# Minibinder edits against a Gemmatimonadota zinc ribbon protein

Target, a C4-type zinc ribbon domain-containing protein (possibly one domain of it): MHPQLALLLELQDLRTQYRELETEPRAEEVEEEHFNIDISQAKEDLAEKIADLEEALEPPVRRRYRRVAKSMNRVVAPVINGVCYGCFVSIPTAAARDQDPNEELQSCENCGRFIYILR

Starting binder, 67 residues: DEEEEIIRLLFEFKEIFKEKVRAKKTKKDKIDAYITFRQFMIEAEIFAAAGSKREIYELGEEFLKKI

Predicted structure:
Amino acid sequence: MHPQLALLLELQDLRTQYRELETEPRAEEVEEEHFNIDISQAKEDLAEKIADLEEALEPPVRRRYRRVAKSMNRVVAPVINGVCYGCFVSIPTAAARDQDPNEELQSCENCGRFIYILR
Amino acid sequence: DEEEEIIRLLFEFKEIFKEKVRAKKTKKDKIDAYITFRQFMIEAEIFAAAGSKREIYELGEEFLKKI
Repeated sequence: MHPQLALLLELQDLRTQYRELETEPRAEEVEEEHFNIDISQAKEDLAEKIADLEEALEPPVRRRYRRVAKSMNRVVAPVINGVCYGCFVSIPTAAARDQDPNEELQSCENCGRFIYILR
Repeated sequence: DEEEEIIRLLFEFKEIFKEKVRAKKTKKDKIDAYITFRQFMIEAEIFAAAGSKREIYELGEEFLKKI
């Protein structure tokens, strides 16, 4: 797997977690009681992890990441059976046939998101 | 049947990870484990949507080593 793709995947997961804690605080407050965790602290820790990973991106990748992130919640989309799950359009997968297609940093030709090819 | 097996597998991993989060001794370790658990959930739901039971199992085993 391309090292920058690995960073982008982690970024996407952390961004999703952060957004869920912001948009559904009552459900997360119930989990706070069950797990005995401080949700405000968890949000702060997520923000720090996100900032650190953003700084670890190579400058060209970070510029593209920020452009996508400004307009879309999901900056990395899985590709499953040739379909980008960011925009739900079929995209060509033949270009990544002979080795792990995730050894190259690729983007969806339709929506511009980074892609992670699962099969 | 196959969808039901995926749902059961996800439920079993969820319960295991919840117990591991609760067992952490410090607030820092609980938060780190909670974030790891949420990461598993996000990725596992992608595989579940694809009907990929084996990948869910492999993902769960890998995350058990991390948490």

The site combined an acidic helical face of the target (Asp13, Glu20, Glu31), a nonpolar patch (Phe35, Ile37) and a region of strands and loops (Pro78, Ile80, Leu118). The binder lay across it mainly with helix 2, assisted by helix 1. Nothing was assayed: all structures and effects on binding are model predictions.

Each mutant was built on, and compared with, the parent sequence, meaning the best design up to that point. Residues are the binder's unless assigned to the target.

## p.Ile31Leu + p.Glu43His

The p.Ile31Leu + p.Glu43His mutant ranked lower. In helix 2, Ile31 had rested against target Gln41, Ala42 and Asp45, while Glu43 sat near the like-charged target Asp13. Leucine's different branching may have fitted poorly, but the mutant could not be placed reliably, so its contacts were unknown.

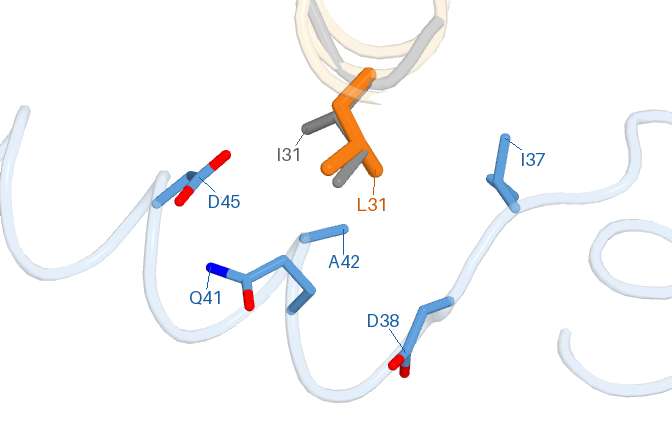
p.Ile31Leu beside target Gln41, Ala42 and Asp45, with the old side chain gray, the new one orange and target residues blue. Throughout, dashed lines are the polar contacts of just the one model drawn; a bond that most other predictions lack is treated as absent in the text.

## p.Tyr34Ile + p.Arg38His + p.Ile42Asp

The calculation strongly disfavored p.Tyr34Ile + p.Arg38His + p.Ile42Asp and found no dependable pose. Tyr34 had hydrogen-bonded to target Glu28 and Glu31, Arg38 had formed salt bridges with target Glu20 and Glu28, and Ile42 had covered target Asp13. Losing a cation while adding an acid probably suited this acidic face badly.

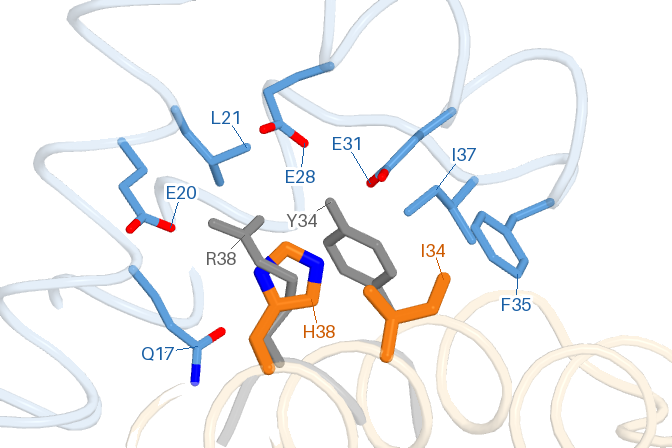
p.Tyr34Ile and p.Arg38His overlaid on the earlier pose, near target Glu20, Glu28, Glu31 and Phe35.

## p.Lys18Glu + p.Ile35Tyr + p.Ala50Gly

With p.Lys18Glu + p.Ile35Tyr + p.Ala50Gly, the binder came out far behind in the prediction, its placement uncertain. Lys18 in helix 1 had touched target Phe35. In helix 2, Ile35 had nestled against target Leu46 and Lys49, and Ala50 against target Ile80. Tyrosine may have been too bulky, and glycine tends to loosen helices.

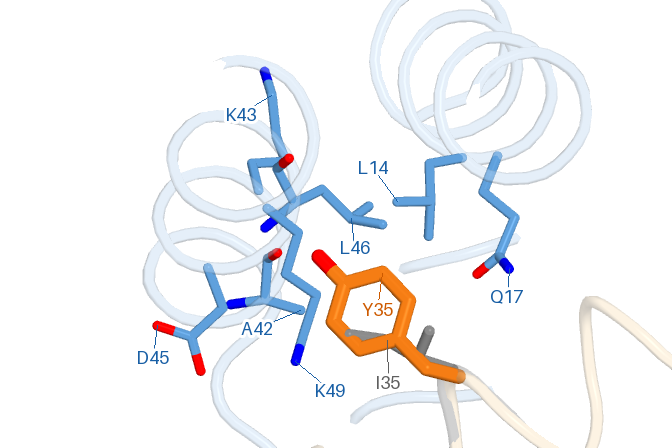
p.Ile35Tyr overlaid on the earlier pose, near target Gln17, Leu46 and Lys49.

## p.Arg22Gln + p.Ile35Pro + p.Glu43Asp

The p.Arg22Gln + p.Ile35Pro + p.Glu43Asp mutant was a much poorer predicted binder, with no trustworthy pose. Arg22 had only grazed the target, and Asp43 kept the negative charge. Proline was the likeliest cause, since it could distort helix 2 where Ile35 had shared a backbone hydrogen bond with target Gln17.

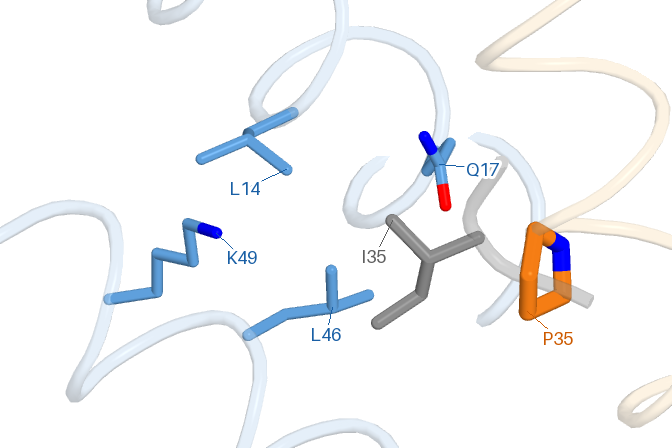
p.Ile35Pro near target Gln17, Leu46 and Lys49.

## p.Lys18Glu + p.Gln39Lys

The pair p.Lys18Glu + p.Gln39Lys ranked about level, and the parent sequence stayed. Glu18 still touched target Phe35, and Lys39 lay against target Asp13 as glutamine had, without forming a salt bridge. Small gains and losses elsewhere may have cancelled.

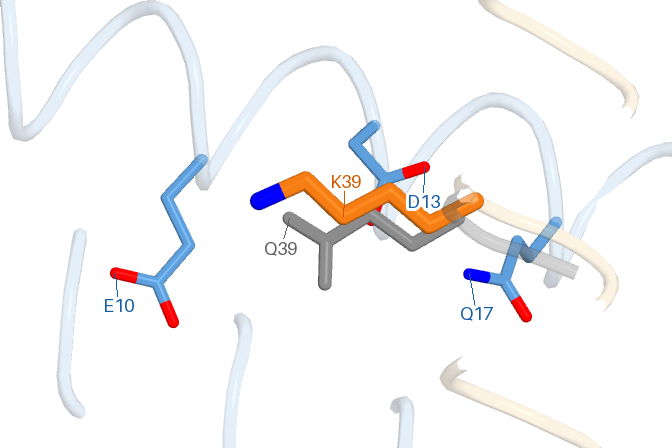
p.Gln39Lys near target Glu10, Asp13 and Gln17.

## p.Val21Thr + p.Lys28Arg + p.Asp32Asn

By the score, p.Val21Thr + p.Lys28Arg + p.Asp32Asn was far inferior, and its pose was unresolved. Threonine added a hydroxyl where Val21 had met target Phe35, while Lys28 had been marginal to the interface. Asparagine removed an acid near target Asp45, but also the charge that had paired with target Lys49.

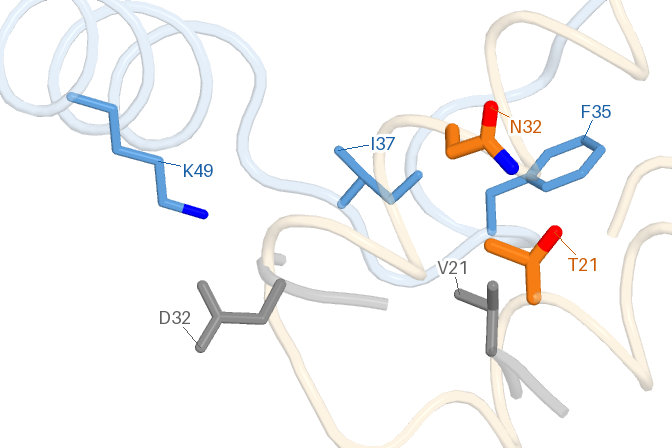
p.Val21Thr and p.Asp32Asn with target Phe35, Ile37 and Lys49.

## p.Asp32Trp + p.Arg38Gln

The p.Asp32Trp + p.Arg38Gln mutant ranked far lower and could not be docked convincingly. Both edits neutralized salt-bridging residues: Asp32 had paired with target Lys49, and Arg38 with target Glu20 and Glu28. Either loss, or tryptophan's bulk, could have been responsible.

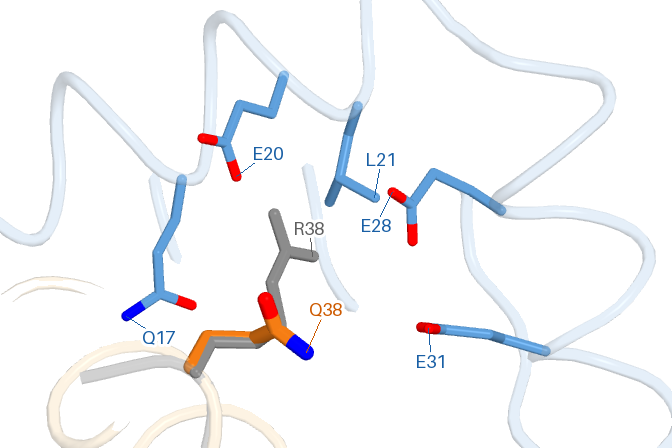
p.Arg38Gln overlaid on the earlier pose, near target Gln17, Glu20 and Glu28.

## p.Lys18Arg + p.Ile35Glu + p.Ala50Gln

The combination p.Lys18Arg + p.Ile35Glu + p.Ala50Gln was heavily disfavored by the calculation, with no settled pose. Arg18 was conservative, but the other edits put polar groups where nonpolar side chains had met target Leu46 and Ile80. Burying such groups is usually costly.

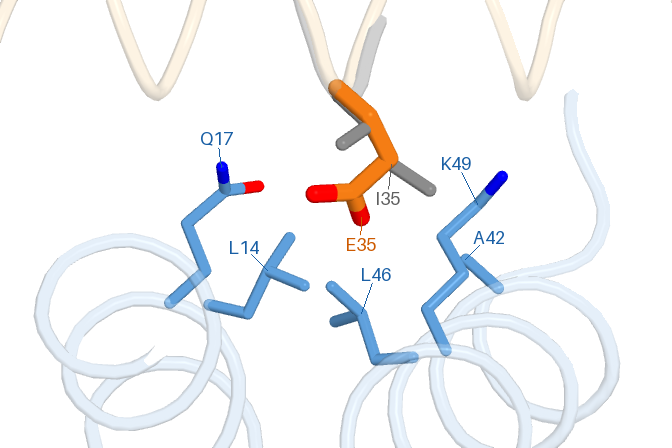
p.Ile35Glu overlaid on the earlier pose, near target Leu46 and Lys49.

## p.Arg22Gly + p.Ile35Leu + p.Glu43Asn

The p.Arg22Gly + p.Ile35Leu + p.Glu43Asn mutant came out behind in the prediction and lacked a reliable pose. Leucine remained nonpolar, so the spot beside target Leu46 may have needed isoleucine's particular shape. Gly22 and Asn43, both poor helix formers, offered another explanation.

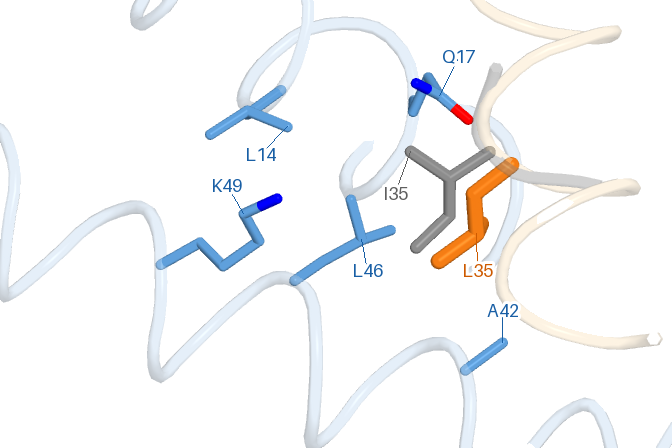
p.Ile35Leu near target Leu14, Leu46 and Lys49.

## p.Val21Ile + p.Phe37Tyr + p.Gln39Lys

The p.Val21Ile + p.Phe37Tyr + p.Gln39Lys mutant was a better predicted binder and became the parent sequence. Ile21 kept the contact with target Phe35, and Tyr37 in helix 2 now packed against that ring, which phenylalanine had only brushed. Lys39 stayed on target Asp13, while Arg22 gained hydrogen bonds to the backbone of target Glu33 and His34. Fuller enclosure of target Phe35 plausibly helped, though no edit was isolated.

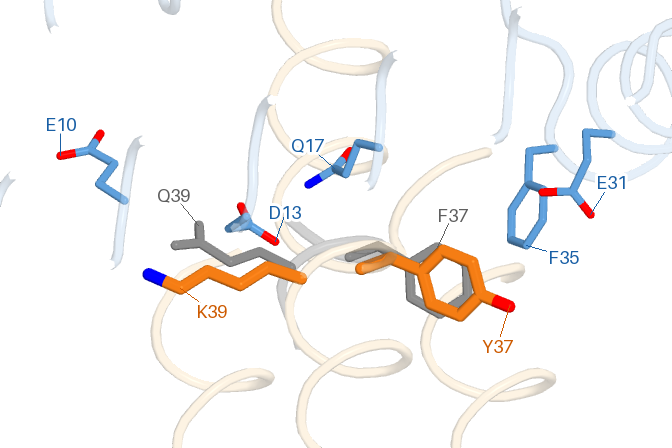
p.Gln39Lys and p.Phe37Tyr with target Glu10, Asp13 and Phe35.

## p.Glu15Arg + p.Ile35Thr + p.Phe47Ser

The calculation ranked p.Glu15Arg + p.Ile35Thr + p.Phe47Ser far lower and gave no firm placement. Glu15 had made no lasting contact. The other edits put smaller, hydroxyl-bearing side chains where Ile35 had met target Leu46 and Phe47 had met target Leu118, probably weakening both nonpolar contacts.

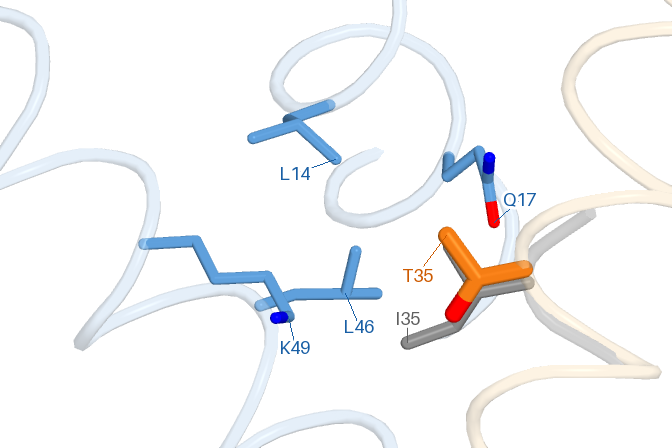
p.Ile35Thr overlaid on the earlier pose, near target Gln17, Leu46 and Lys49.

## p.Arg38Lys + p.Glu43His

The pair p.Arg38Lys + p.Glu43His was superior by the score, and both edits were kept. Lys38 preserved the salt bridge to target Glu20 but lost arginine's contact with target Leu21. Glu43 had had no stable partner in the parent sequence, whereas His43 hydrogen-bonded to target Asp13. Lys39 also gained a salt bridge to target Glu10.

Trading an acid for a hydrogen-bond donor seemed to suit this face. His43's earlier setback may therefore have reflected Leu31 or the different background.

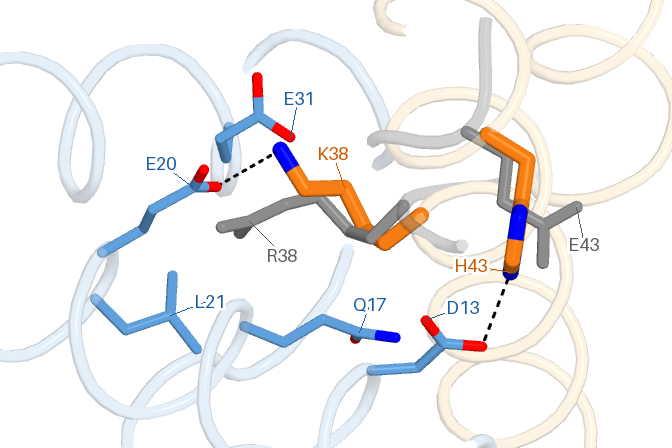
p.Arg38Lys and p.Glu43His with target Asp13, Gln17 and Glu20.

## p.Lys18Glu + p.Ile35Gln + p.Lys38Glu

The p.Lys18Glu + p.Ile35Gln + p.Lys38Glu mutant fell far behind in the prediction, with no credible pose. Glu18 had been tolerated before, which cast suspicion on the other edits. Gln35 made the contact with target Leu46 polar, and Glu38 reversed the charge that had paired with target Glu20.

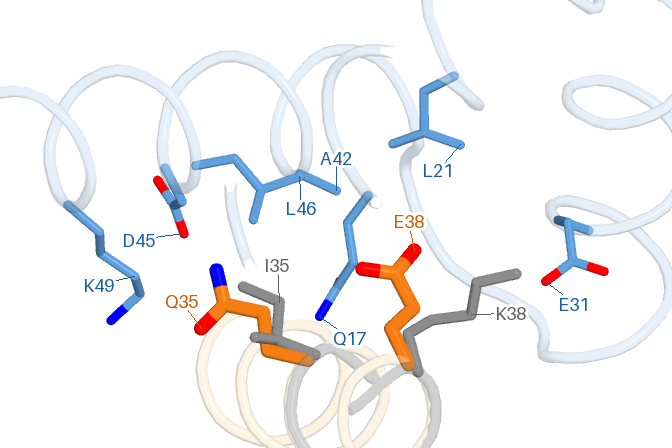
p.Lys38Glu and p.Ile35Gln overlaid on the earlier pose, near target Gln17, Glu31 and Leu46.

## p.Lys30Gln + p.Lys39His

With p.Lys30Gln + p.Lys39His, the design was a far poorer predicted binder. Position 30 only skimmed target Asn36 and Ile37, before and after. His39 hydrogen-bonded to target Asp13 but gave up the salt bridge to target Glu10, and the bridge from Glu55 to target Arg119 also vanished. Shedding two positive charges against an acidic target may have contributed.

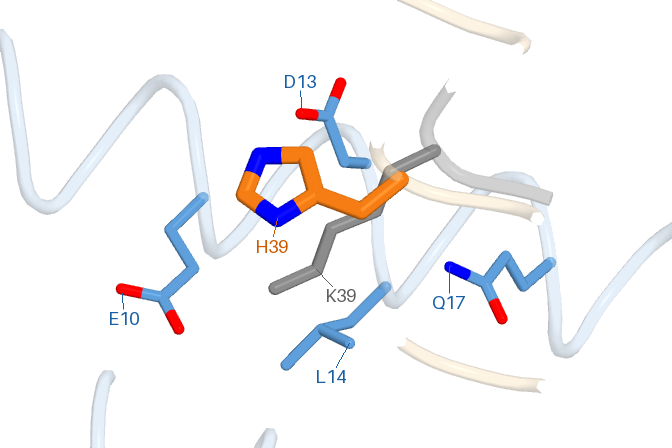
p.Lys39His near target Glu10 and Asp13.

## p.Lys27Met + p.Ile46Val + p.Ala49Met

The calculation favored p.Lys27Met + p.Ile46Val + p.Ala49Met, and all three edits were carried forward. Met27 exchanged a salt bridge with target Asp38 for packing against target Ile37 and Asp38. Val46 still touched target Pro78, and Met49 reached target Tyr85, where alanine had made no steady contact. The long, flexible methionines probably added nonpolar contact at both ends of helix 2.

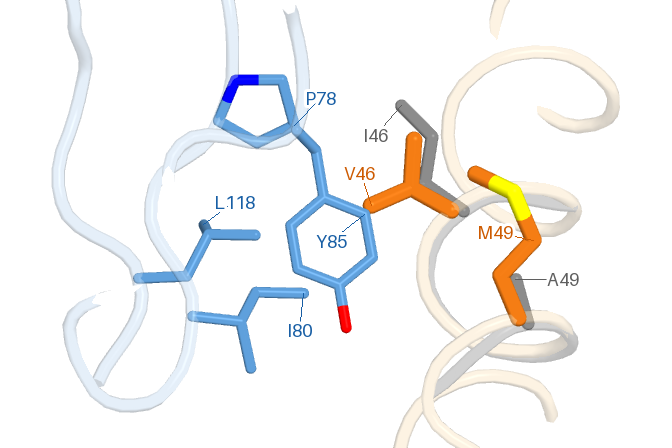
p.Ile46Val and p.Ala49Met near target Pro78, Ile80 and Tyr85.

## p.Ile16Glu + p.Val46Ile + p.Glu55His

The p.Ile16Glu + p.Val46Ile + p.Glu55His mutant ranked higher and became the parent sequence. Position 16 stayed out of the interface. The restored Ile46 touched target Tyr85 as well as Pro78, and His55 in helix 3 swapped a salt bridge with target Arg119 for a hydrogen bond to its backbone. Phe47, Met49 and Ala50 gained contacts with target Ile80, Phe88 and Tyr85, respectively, suggesting a snugger fit.

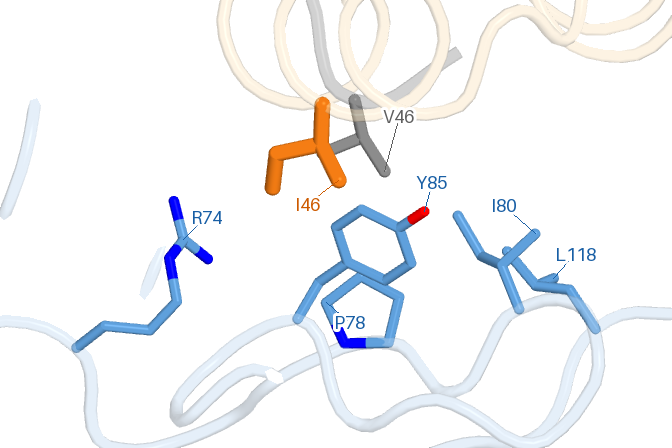
p.Val46Ile near target Pro78, Ile80 and Tyr85.

## p.Lys38Glu + p.Phe47Tyr

The pair p.Lys38Glu + p.Phe47Tyr was far inferior by the score. Tyr47 kept phenylalanine's contacts with target Ile80 and Leu118. Glu38, however, lost the salt bridge and sat close to target Glu20 and Glu31. Repulsion was the likelier cause, although a cost from tyrosine's hydroxyl could not be excluded.

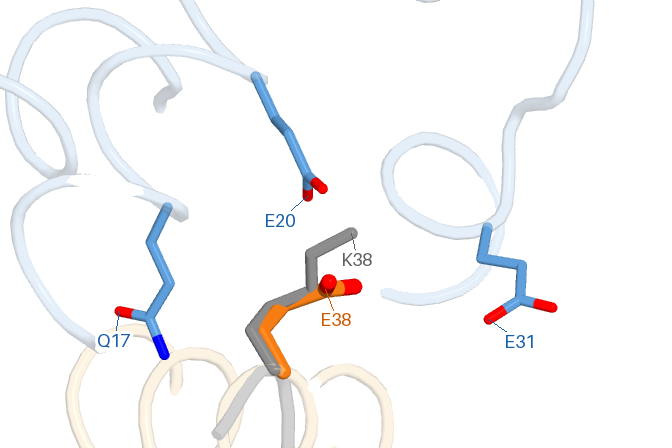
p.Lys38Glu near target Gln17, Glu20 and Glu31.

## p.Ile31Val + p.Ile42Gln + p.His55Ile

The prediction put p.Ile31Val + p.Ile42Gln + p.His55Ile far behind. Val31 kept the same neighbors, and Gln42 stayed on target Asp13 and Thr16, adding a hydrogen bond to the former's backbone. Ile55 lost the bond to target Arg119. These modest contact changes did not explain so large a drop.

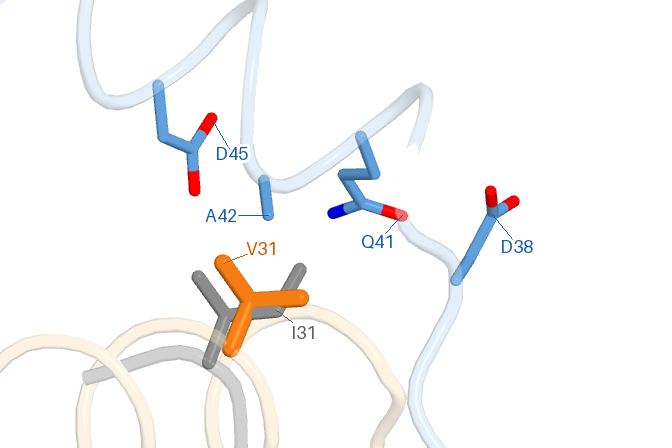
p.Ile31Val near target Gln41, Ala42 and Asp45.

## p.Glu2Leu + p.Phe47Leu

The p.Glu2Leu + p.Phe47Leu mutant was roughly even by the score and was not kept. Position 2 had no stable target contact either way. Leu47 hardly reached target Ile80 and Leu118, and Met49 lost target Phe88, so the ring at position 47 appeared dispensable.

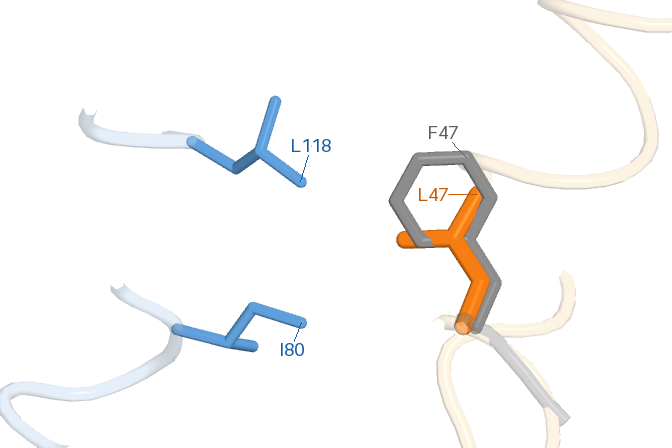
p.Phe47Leu beside target Ile80 and Leu118.

## What the predictions favor

The best design came from p.Ile16Glu + p.Val46Ile + p.Glu55His on top of the earlier retained edits. It ranked far above the start, with a confidently modelled interface.

Final sequence: DEEEEIIRLLFEFKEEFKEKIRAKKTMKDKIDAYITYKKFMIHAEIFAMAGSKRHIYELGEEFLKKI

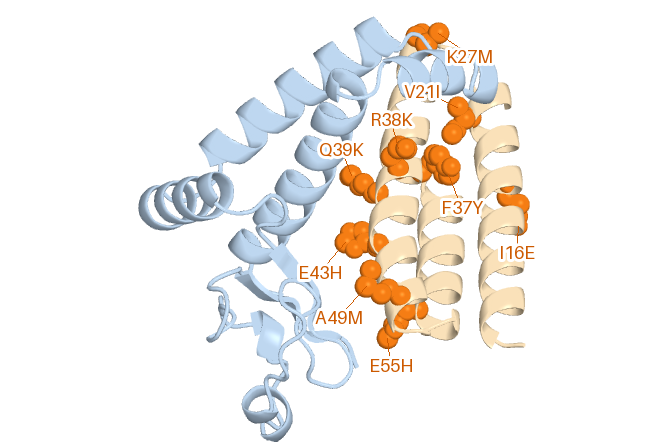
The final complex, with the target pale blue, the binder pale orange and side chains that differ from the start as orange spheres.

Because edits came in groups, preferences at single positions are inferences. Along the acidic face, the predictions favored cations and hydrogen-bond donors: Lys38 for target Glu20, Lys39 for target Glu10, and His43 for target Asp13 and Tyr116. At the edge, Arg22 bonded to the backbone of target His34, and Arg54 and His55 to that of target Arg119.

Elsewhere they favored nonpolar packing, with Ile21, Tyr34 and Tyr37 around target Phe35 and Met27 on target Ile37. Ile31, Ile35 and Ile42 lined the target's helices, while Ile46, Phe47, Met49 and Ala50 covered target Pro78, Ile80, Tyr85, Phe88 and Leu118. Leucine was tolerated at position 47.

The predictions argued against an acid or loss of positive charge at position 38, polar residues at position 42, and helix breakers within the interface. They also discouraged replacing Ile31 or Ile35: every mutant that did so ranked lower, even with a similar side chain.